Target, the chemotaxis protein CheW from Paenibacillaceae: MLLEQTQFIEFQIDQERYAFYIEDVQEIIKIQVLKQFPHAIPYVKGVINLRGQIVPVVSLRGLFHYREVEPTKDTRIIFVNHNNSIIGVIVDEVQRVASFSTIQPPPEKVGDMKGSTFVGIGVAEDGLVAIIRIGQIL

Starting design, a 92-residue minibinder: KKKSKEIKILVRMLKDFIKKNSDFFSEEYLEFFEDLLDEVEDSGDDEDPNQLLFTMLVLLIAIGGSMSSEDFEKLMKSFANLVAEFLAEAAQ

Here is the predicted structure of the unmutated complex.
């Protein structure tokens, strides 16, 4: 009533909790067969035709330097907006739409190798959730 | 519609780019790009040229991880020239 809560899509990579701003998320689908990129670098998996748009698909496990795993029935592709372009990111599981009563600011250590994608920490009753944006993947 | 014409021009330019730079690509990469660009050509009336350029950029950067820095620089300069030409063409 007093405030509009900022909402997030909460997901997991290797049991670690992450979130995207909901306004960055275009769509979430189950893992599908991709047009696979040959000899893929650890994180670029291929492309998918998303309603007429050829969208690149990357592994967040690969981007975040986790060990790659085989997809499961819980594996999802989250399509996020990146500067008016769409990129698909593979995650282990999508949990929920979330709001956080407290969002702590990002660590002051700018230039830490993981800090450029890290926006803040969402505080939930059952733990902490890393809030990130994909807009700084290179 | 204007985007439909632009995507057809871009697909032609990208096919020429792949052919011109074929020495940088394995046969598997050439087949991948050929199949991809044929799919866009067949279904591309609604494809946003900017999305296709972004996707190509992501894929080229991925390939660059297996190239010498000299070859990657040549490839990316050739791609930058394509982008400049496409933007000039789309402007008129």
């Amino acid at each position: 009533m007093l405030l509009e809560q900022t909402q997030f899509i909460e997901f997991q990579i290797d049991q670690e909790r992450y979130a995207f701003y909901i306004e960055d998320v275009q769509e979430i689908i189950k893992i599908q067969v991709l047009k696979q990129f040959p000899h893929a670098i650890p994180y670029v998996k291929g492309v998918i035709n998303l309603r007429g748009q050829i969208v690149p698909v990357v592994s967040l496990r690969g981007l975040f330097h986790y060990r790659e795993v085989e997809p499961t029935k819980d594996t999802r592709i989250i399509f996020v907006n990146h500067n008016n372009s769409i990129i698909g990111v593979i995650v282990d599981e999508v949990q929920r739409v979330a709001s956080f009563s407290t969002i702590q600011p990002p660590p002051e250590k700018v230039g830490d190798m993981k800090g450029s994608t890290f926006v803040g920490i969402g505080v939930a009753e059952d733990g902490l959730v890393a809030i990130i944006r994909i807009g700084q993947i290179l | 519609k204007k985007k439909s014409k632009e995507i057809k021009i871009l697909v032609r330019m990208l096919k020429d780019f792949i052919k011109k730079n074929s020495d940088f690509f394995s046969e598997e990469y050439l087949e991948f790009f050929e199949d991809l660009l044929d799919e866009v050509e067949d279904s591309g009336d609604d494809e946003d040229p900017n999305q296709l350029l972004f996707t190509m950029l992501v894929l080229l950067i991925a390939i660059g991880g297996s190239m010498s820095s000299e070859d990657f620089e040549k490839l990316m300069k050739s791609f930058a020239n394509l982008v400049a030409e496409f933007l000039a063409e789309a402007a008129q």

The site on CheW included a loop running from Lys35 to Val44, strands carrying Val47 and Gln53 to Pro56, and a patch from His82 to Ile87. The binder faced it with helices 2 and 3 and the loop between them. All structures and effects on binding here came from computation, with nothing measured in the lab. Each round altered the parent, meaning the best binder so far.

Round 1 tried Asp48→Asn + Asn50→His. The backbone of loop residue Asp48 had hydrogen-bonded to CheW's Gln53, while Asn50 on helix 3 only grazed its Ser85. The pair ranked level with the parent and was not kept. His50 gained hydrogen bonds to the target's Ser85 and Asn83 backbone, but binder positions 46 and 48 lost theirs to Gln53, so the effects may have cancelled.

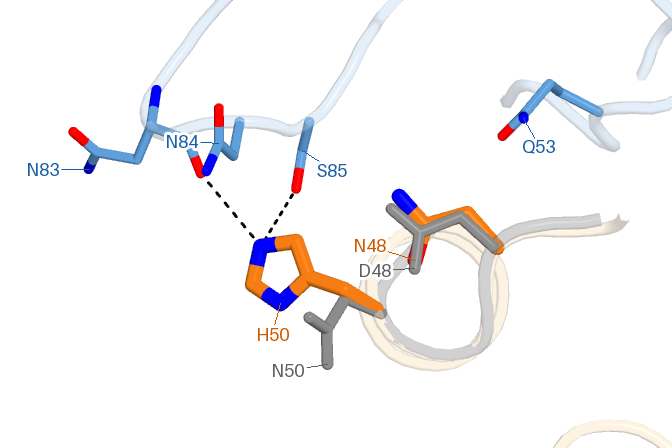
Asp48→Asn + Asn50→His near CheW's Gln53, Asn83, Asn84 and Ser85, with old side chains gray, new ones orange and target residues blue. Here and below, any dashes link polar atoms that lie close in one sampled model; the text goes by what most predictions agree on, which may be fewer bonds.

Round 2 made Val58→Gln + Ala62→Ile on helix 3, where valine had packed against CheW's Pro56 and alanine against its Ile41 and Val44. Predicted binding was much weaker. Gln58 hardly reached Pro56, and Ile62 additionally met the target's Phe37. Lost nonpolar packing, crowding at 62, or both could have been responsible.

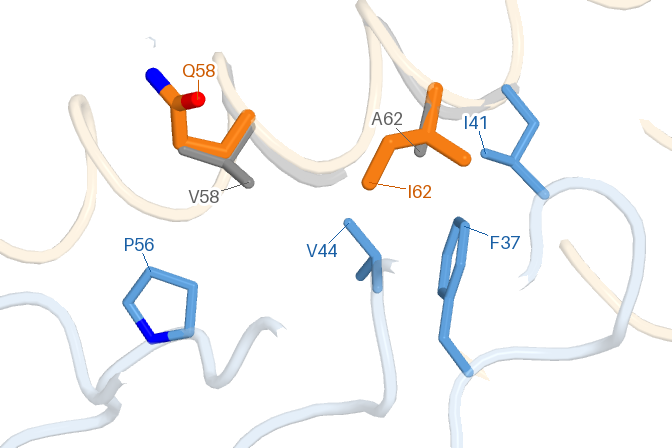
Val58→Gln + Ala62→Ile with CheW's Phe37, Ile41, Val44 and Pro56.

In round 3, Thr55→Ala replaced a helix 3 residue that touched CheW's Ile54 and Pro56 and hydrogen-bonded to the Ile54 backbone. It ranked lower. Alanine kept the packing but lost the bond, suggesting that the hydroxyl mattered for satisfying the target's backbone.

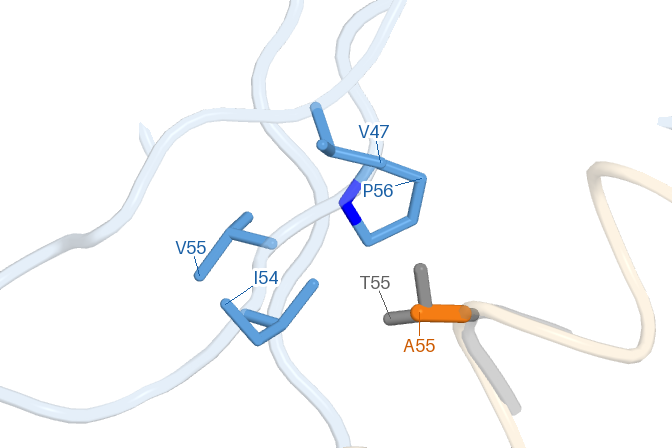
Thr55→Ala with CheW's Val47, Ile54, Val55 and Pro56.

Round 4, Asp48→Glu, lengthened the loop residue whose backbone bonded to CheW's Gln53. Predicted affinity was essentially unchanged, and the parent stayed. The bonds from positions 46 and 48 to Gln53 disappeared, so they probably contributed little.

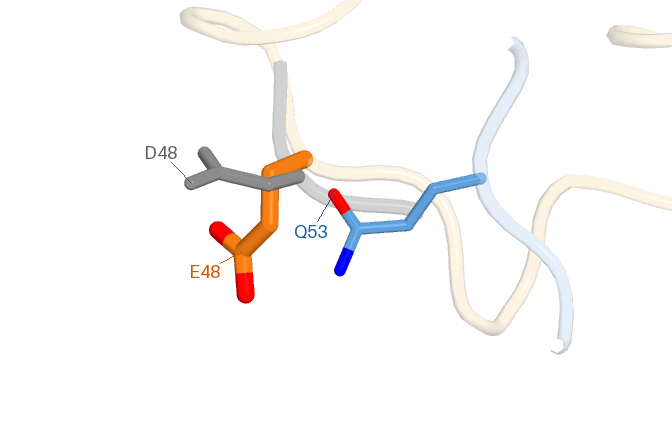
Asp48→Glu beside CheW's Gln53.

Round 5 combined Glu47→Ser + Thr55→Ile. Both original residues had hydrogen-bonded to the backbone of CheW's Ile54, and Glu47, in the loop, also lay against Gln53 and Ile54. The result was computed to be highly unfavorable. Ser47 made no lasting contact, Ile55 packed without bonding, and the loop's backbone bonds to Gln53 vanished. The binder seemed to have lost its polar hold on this strand, though the blame could not be apportioned.

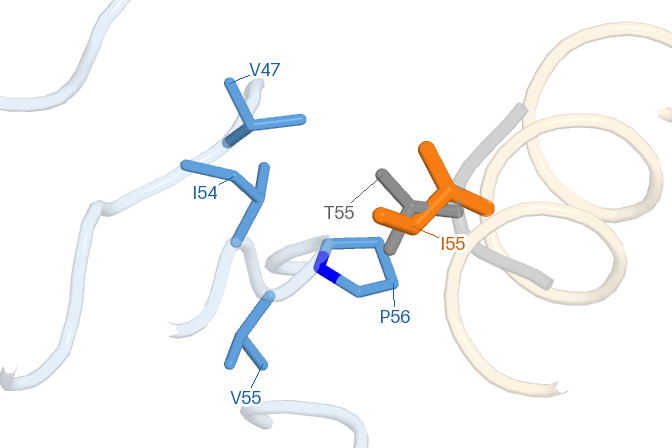
Thr55→Ile with CheW's Val47, Ile54, Val55 and Pro56.

Round 6 tested Ser26→Asp just before helix 2, where serine had no stable contact with the target. Predicted binding was stronger, and this became the parent. Asp26 rested against CheW's His39 and hydrogen-bonded to it, probably because a carboxylate reaches farther than serine and pairs well with histidine.

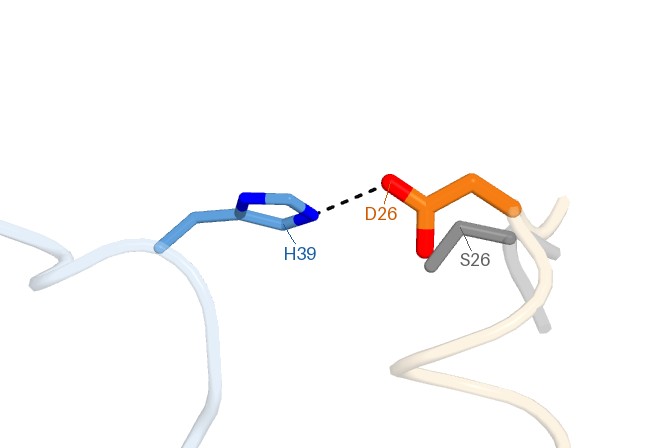
Ser26→Asp beside CheW's His39.

Round 7 introduced Leu36→His + Ile61→Glu. Leu36 on helix 2 had packed against CheW's Lys35 and Ile54, and Ile61 on helix 3 had brushed its Tyr43. The variant ranked far lower. His36 traded Ile54 for the target's Val47, Glu61 found no partner, and the binder's Glu28 lost its bond to His39. Polar groups may have suited these nonpolar surroundings poorly, but neither substitution was tested alone.

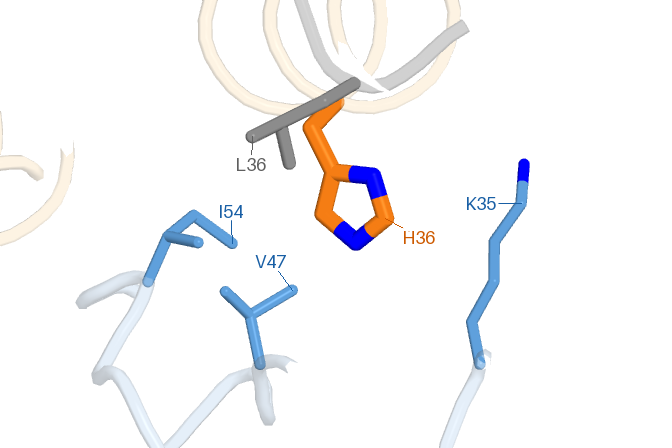
Leu36→His with CheW's Lys35, Val47 and Ile54.

Round 8, Phe33→Met, changed a helix 2 residue in only light contact with CheW's Phe37. Predicted affinity was lower. Met33 did not engage the target, and the binder's Glu28 and Tyr29 lost contacts along Pro38 and His39. The ring may therefore have helped position its neighbors.

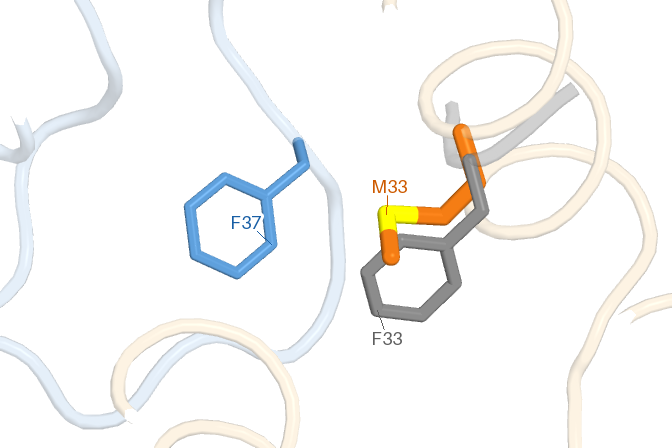
Phe33→Met beside CheW's Phe37.

In round 9, Ala62→Gly removed a methyl group that sat against CheW's Val44. This was computed to be favorable and was carried forward. Gly62 barely met the target, but the binder's Phe33, Phe54 and Val58 gained packing on CheW's Phe37, Ile86 and Ile87, respectively. Although glycine usually costs helix stability, the spare room may have let the binder settle closer, consistent with the poor showing of the pair containing Ile62.

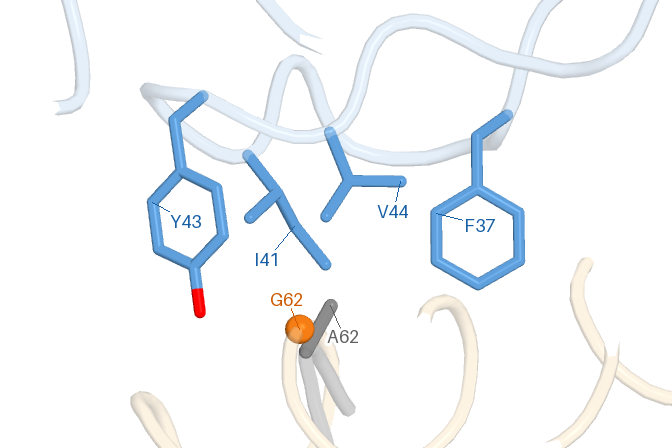
Ala62→Gly with CheW's Phe37, Ile41, Tyr43 and Val44.

Round 10 paired Glu28→Ala + Glu47→Gln. Glu28 on helix 2 had touched CheW's Pro38 and bonded to its His39, while Glu47 lay along Gln53 and bonded to the Ile54 backbone. The pair ranked higher and became the parent. Ala28 retained only Pro38. Gln47 kept the old contacts and added a hydrogen bond to Gln53, as suits an amide that both donates and accepts. That bond plausibly helped, but either substitution could have supplied the gain.

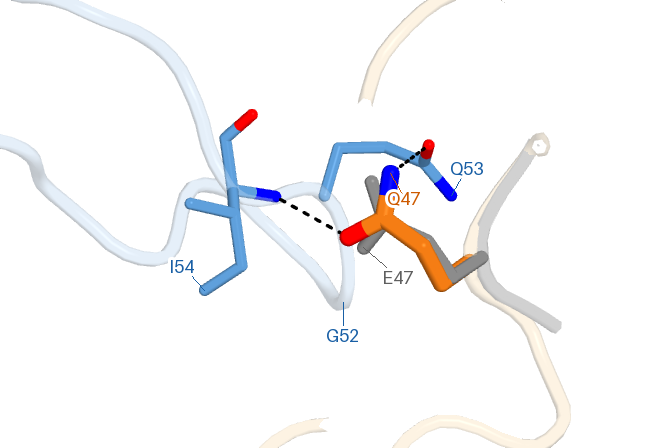
Glu47→Gln with CheW's Gly52, Gln53 and Ile54.

Round 11 returned to the residue bonded to CheW's Gln53 through its backbone, with Asp48→Ser. Predicted binding hardly moved, and aspartate stayed. Serine kept the bond, and with Asn and Glu also tolerated, the side chain appeared unimportant.

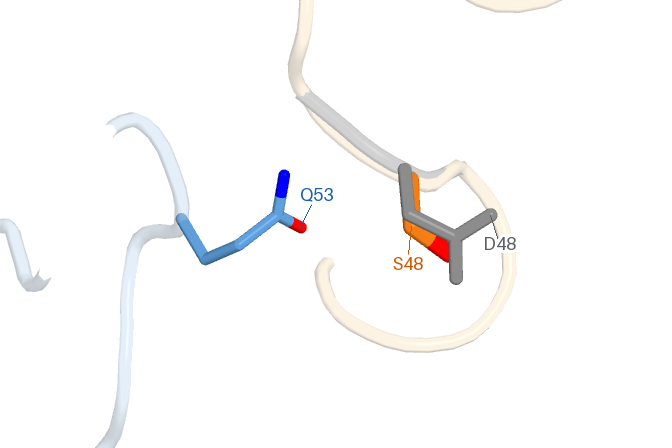
Asp48→Ser beside CheW's Gln53.

Round 12 made Phe32→Ile on helix 2, where the ring spanned CheW's Lys35, Gln36, Phe37, Pro38 and Val47. Predicted affinity was far lower. Isoleucine reached only Phe37, and the binder's Asp26 and Tyr29 stopped packing on His39. A short branched side chain apparently could not fill the space of a broad, flat ring.

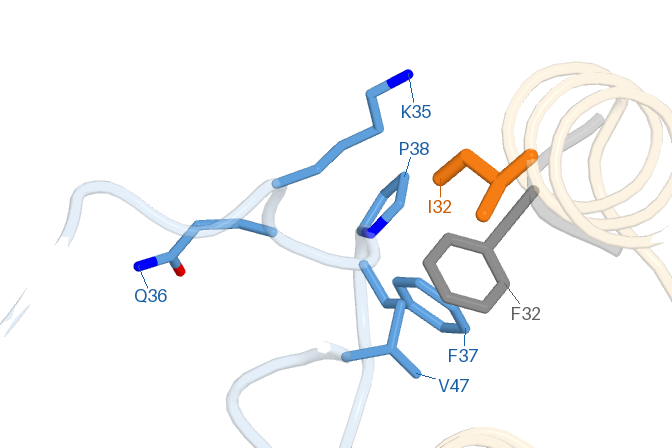
Phe32→Ile with CheW's Lys35, Gln36, Phe37, Pro38 and Val47.

Round 13, Asn50→Glu, altered a residue that just skimmed CheW's Ser85. It ranked about the same and was set aside. Glu50 made only glancing contact with the target's Asn83, Asn84 and Ser85, as expected of a peripheral position.

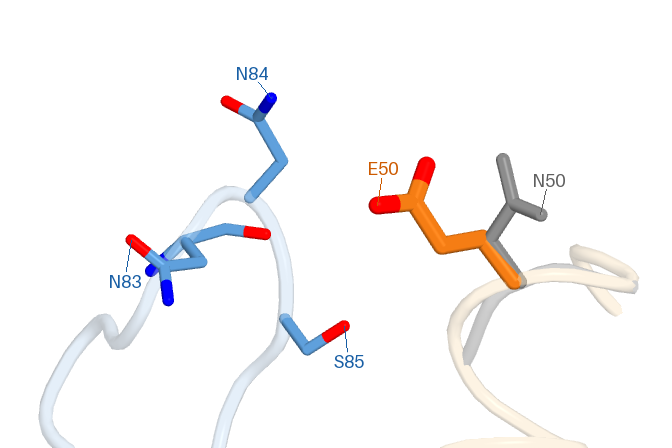
Asn50→Glu with CheW's Asn83, Asn84 and Ser85.

Round 14 tried Phe32→Tyr + Leu36→Gln, replacing the ring between CheW's Lys35–Pro38 stretch and Val47, and the leucine on its Ile54. Predicted binding was much weaker. Tyr32 hydrogen-bonded to the Lys35 and Val47 backbones but no longer packed on Val47. Gln36 shifted from Ile54 to Val47, and the binder's Asp26 lost His39. The new bonds probably did not repay the burial of polar groups, whichever substitution cost more.

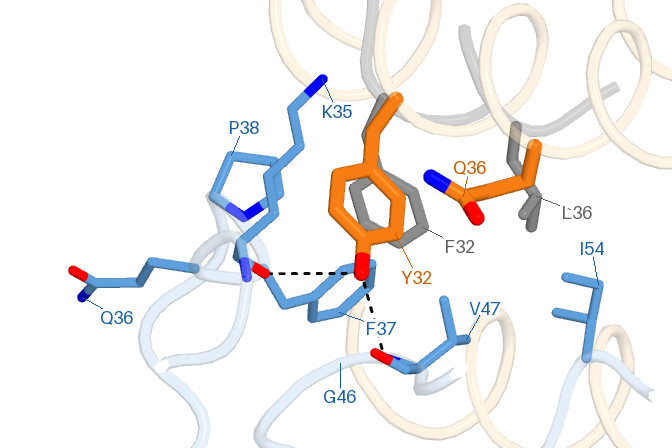
Phe32→Tyr + Leu36→Gln with CheW's Lys35 to Pro38, Val47 and Ile54.

In round 15, Ile61→Val shortened a residue that only brushed CheW's Tyr43. The change was computed to be neutral and was not kept. Valine made the same faint contact, so the extra carbon seemingly added little.

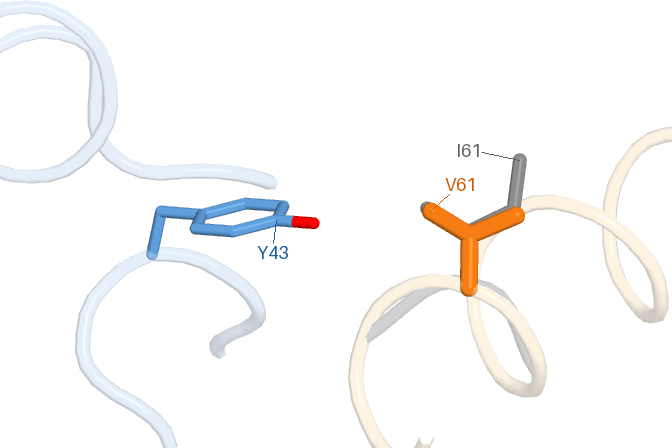
Ile61→Val beside CheW's Tyr43.

Round 16 combined Asn50→Thr + Phe54→Tyr. Asn50 had grazed CheW's Ser85, and Phe54 on helix 3 had covered its Pro56, His82, Ser85, Ile86 and Ile87. Predicted affinity was similar, so the parent remained. Thr50 stayed marginal, while Tyr54 gave up His82 and Ile86 but held the rest, which was perhaps the packing that mattered.

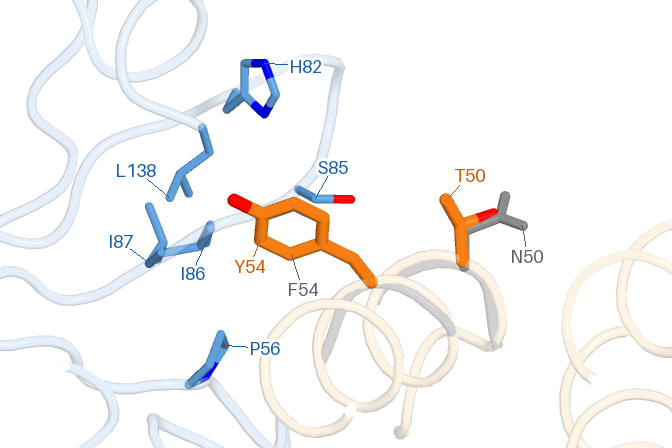
Asn50→Thr + Phe54→Tyr with CheW's Pro56, His82, Ser85, Ile86 and Ile87.

Round 17 made Tyr29→Phe + Asp46→Gly. Tyr29 on helix 2 had packed on CheW's Phe37, Pro38 and His39, and the Asp46 backbone had bonded to its Gln53. The pair ranked alongside the parent and was not adopted. Phe29 kept the packing and added the target's Ile41, and Gly46 kept the bond, suggesting that neither the hydroxyl nor the carboxylate was needed.

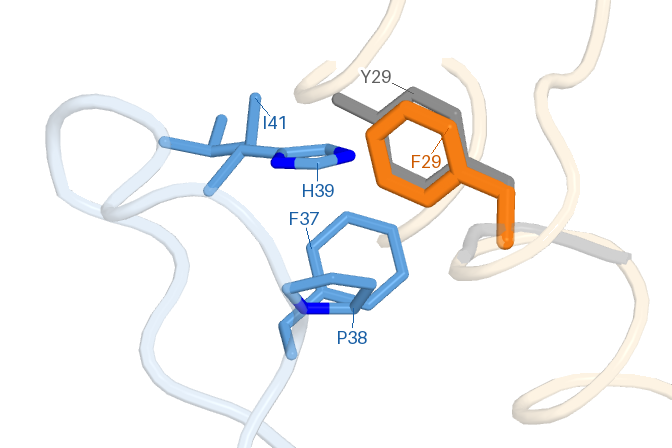
Tyr29→Phe with CheW's Phe37, Pro38, His39 and Ile41.

The best design carried Ser26→Asp + Glu28→Ala + Glu47→Gln + Ala62→Gly. It ranked far higher than the start, and its interface was predicted with confidence.

Final design: KKKSKEIKILVRMLKDFIKKNSDFFDEAYLEFFEDLLDEVEDSGDDQDPNQLLFTMLVLLIGIGGSMSSEDFEKLMKSFANLVAEFLAEAAQ

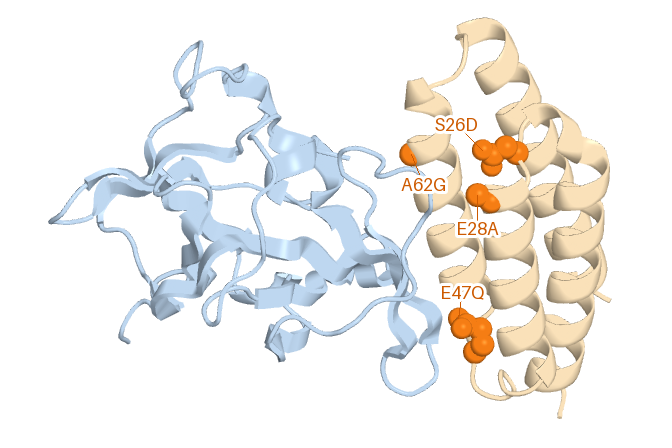
The final complex, with CheW pale blue, the binder pale orange and side chains that differ from the start as orange spheres.

Overall, the predictions favored nonpolar packing around CheW's Phe37, Pro38 and Val47, with phenylalanine at binder positions 32 and 33 and either aromatic tried at 29. Along the target's Gln53 and Ile54 they favored hydrogen bonding from Thr55 and a long polar residue at 47, with Gln47 adopted together with Ala28. They also preferred aspartate at 26 for the target's His39 and glycine at 62 opposite its Val44. Either Phe or Tyr at 54 served against the target's Pro56 and Ile87, while binder positions 46, 48 and 50 tolerated everything tried.

The computed results argued against replacing the rings at 32 or 33 with nonaromatic side chains, and against removing the hydroxyl at 55. Polar residues at 36 or 58, Tyr at 32, Ser at 47, Glu at 61 and bulk at 62 also looked risky, although each was tested only alongside another substitution.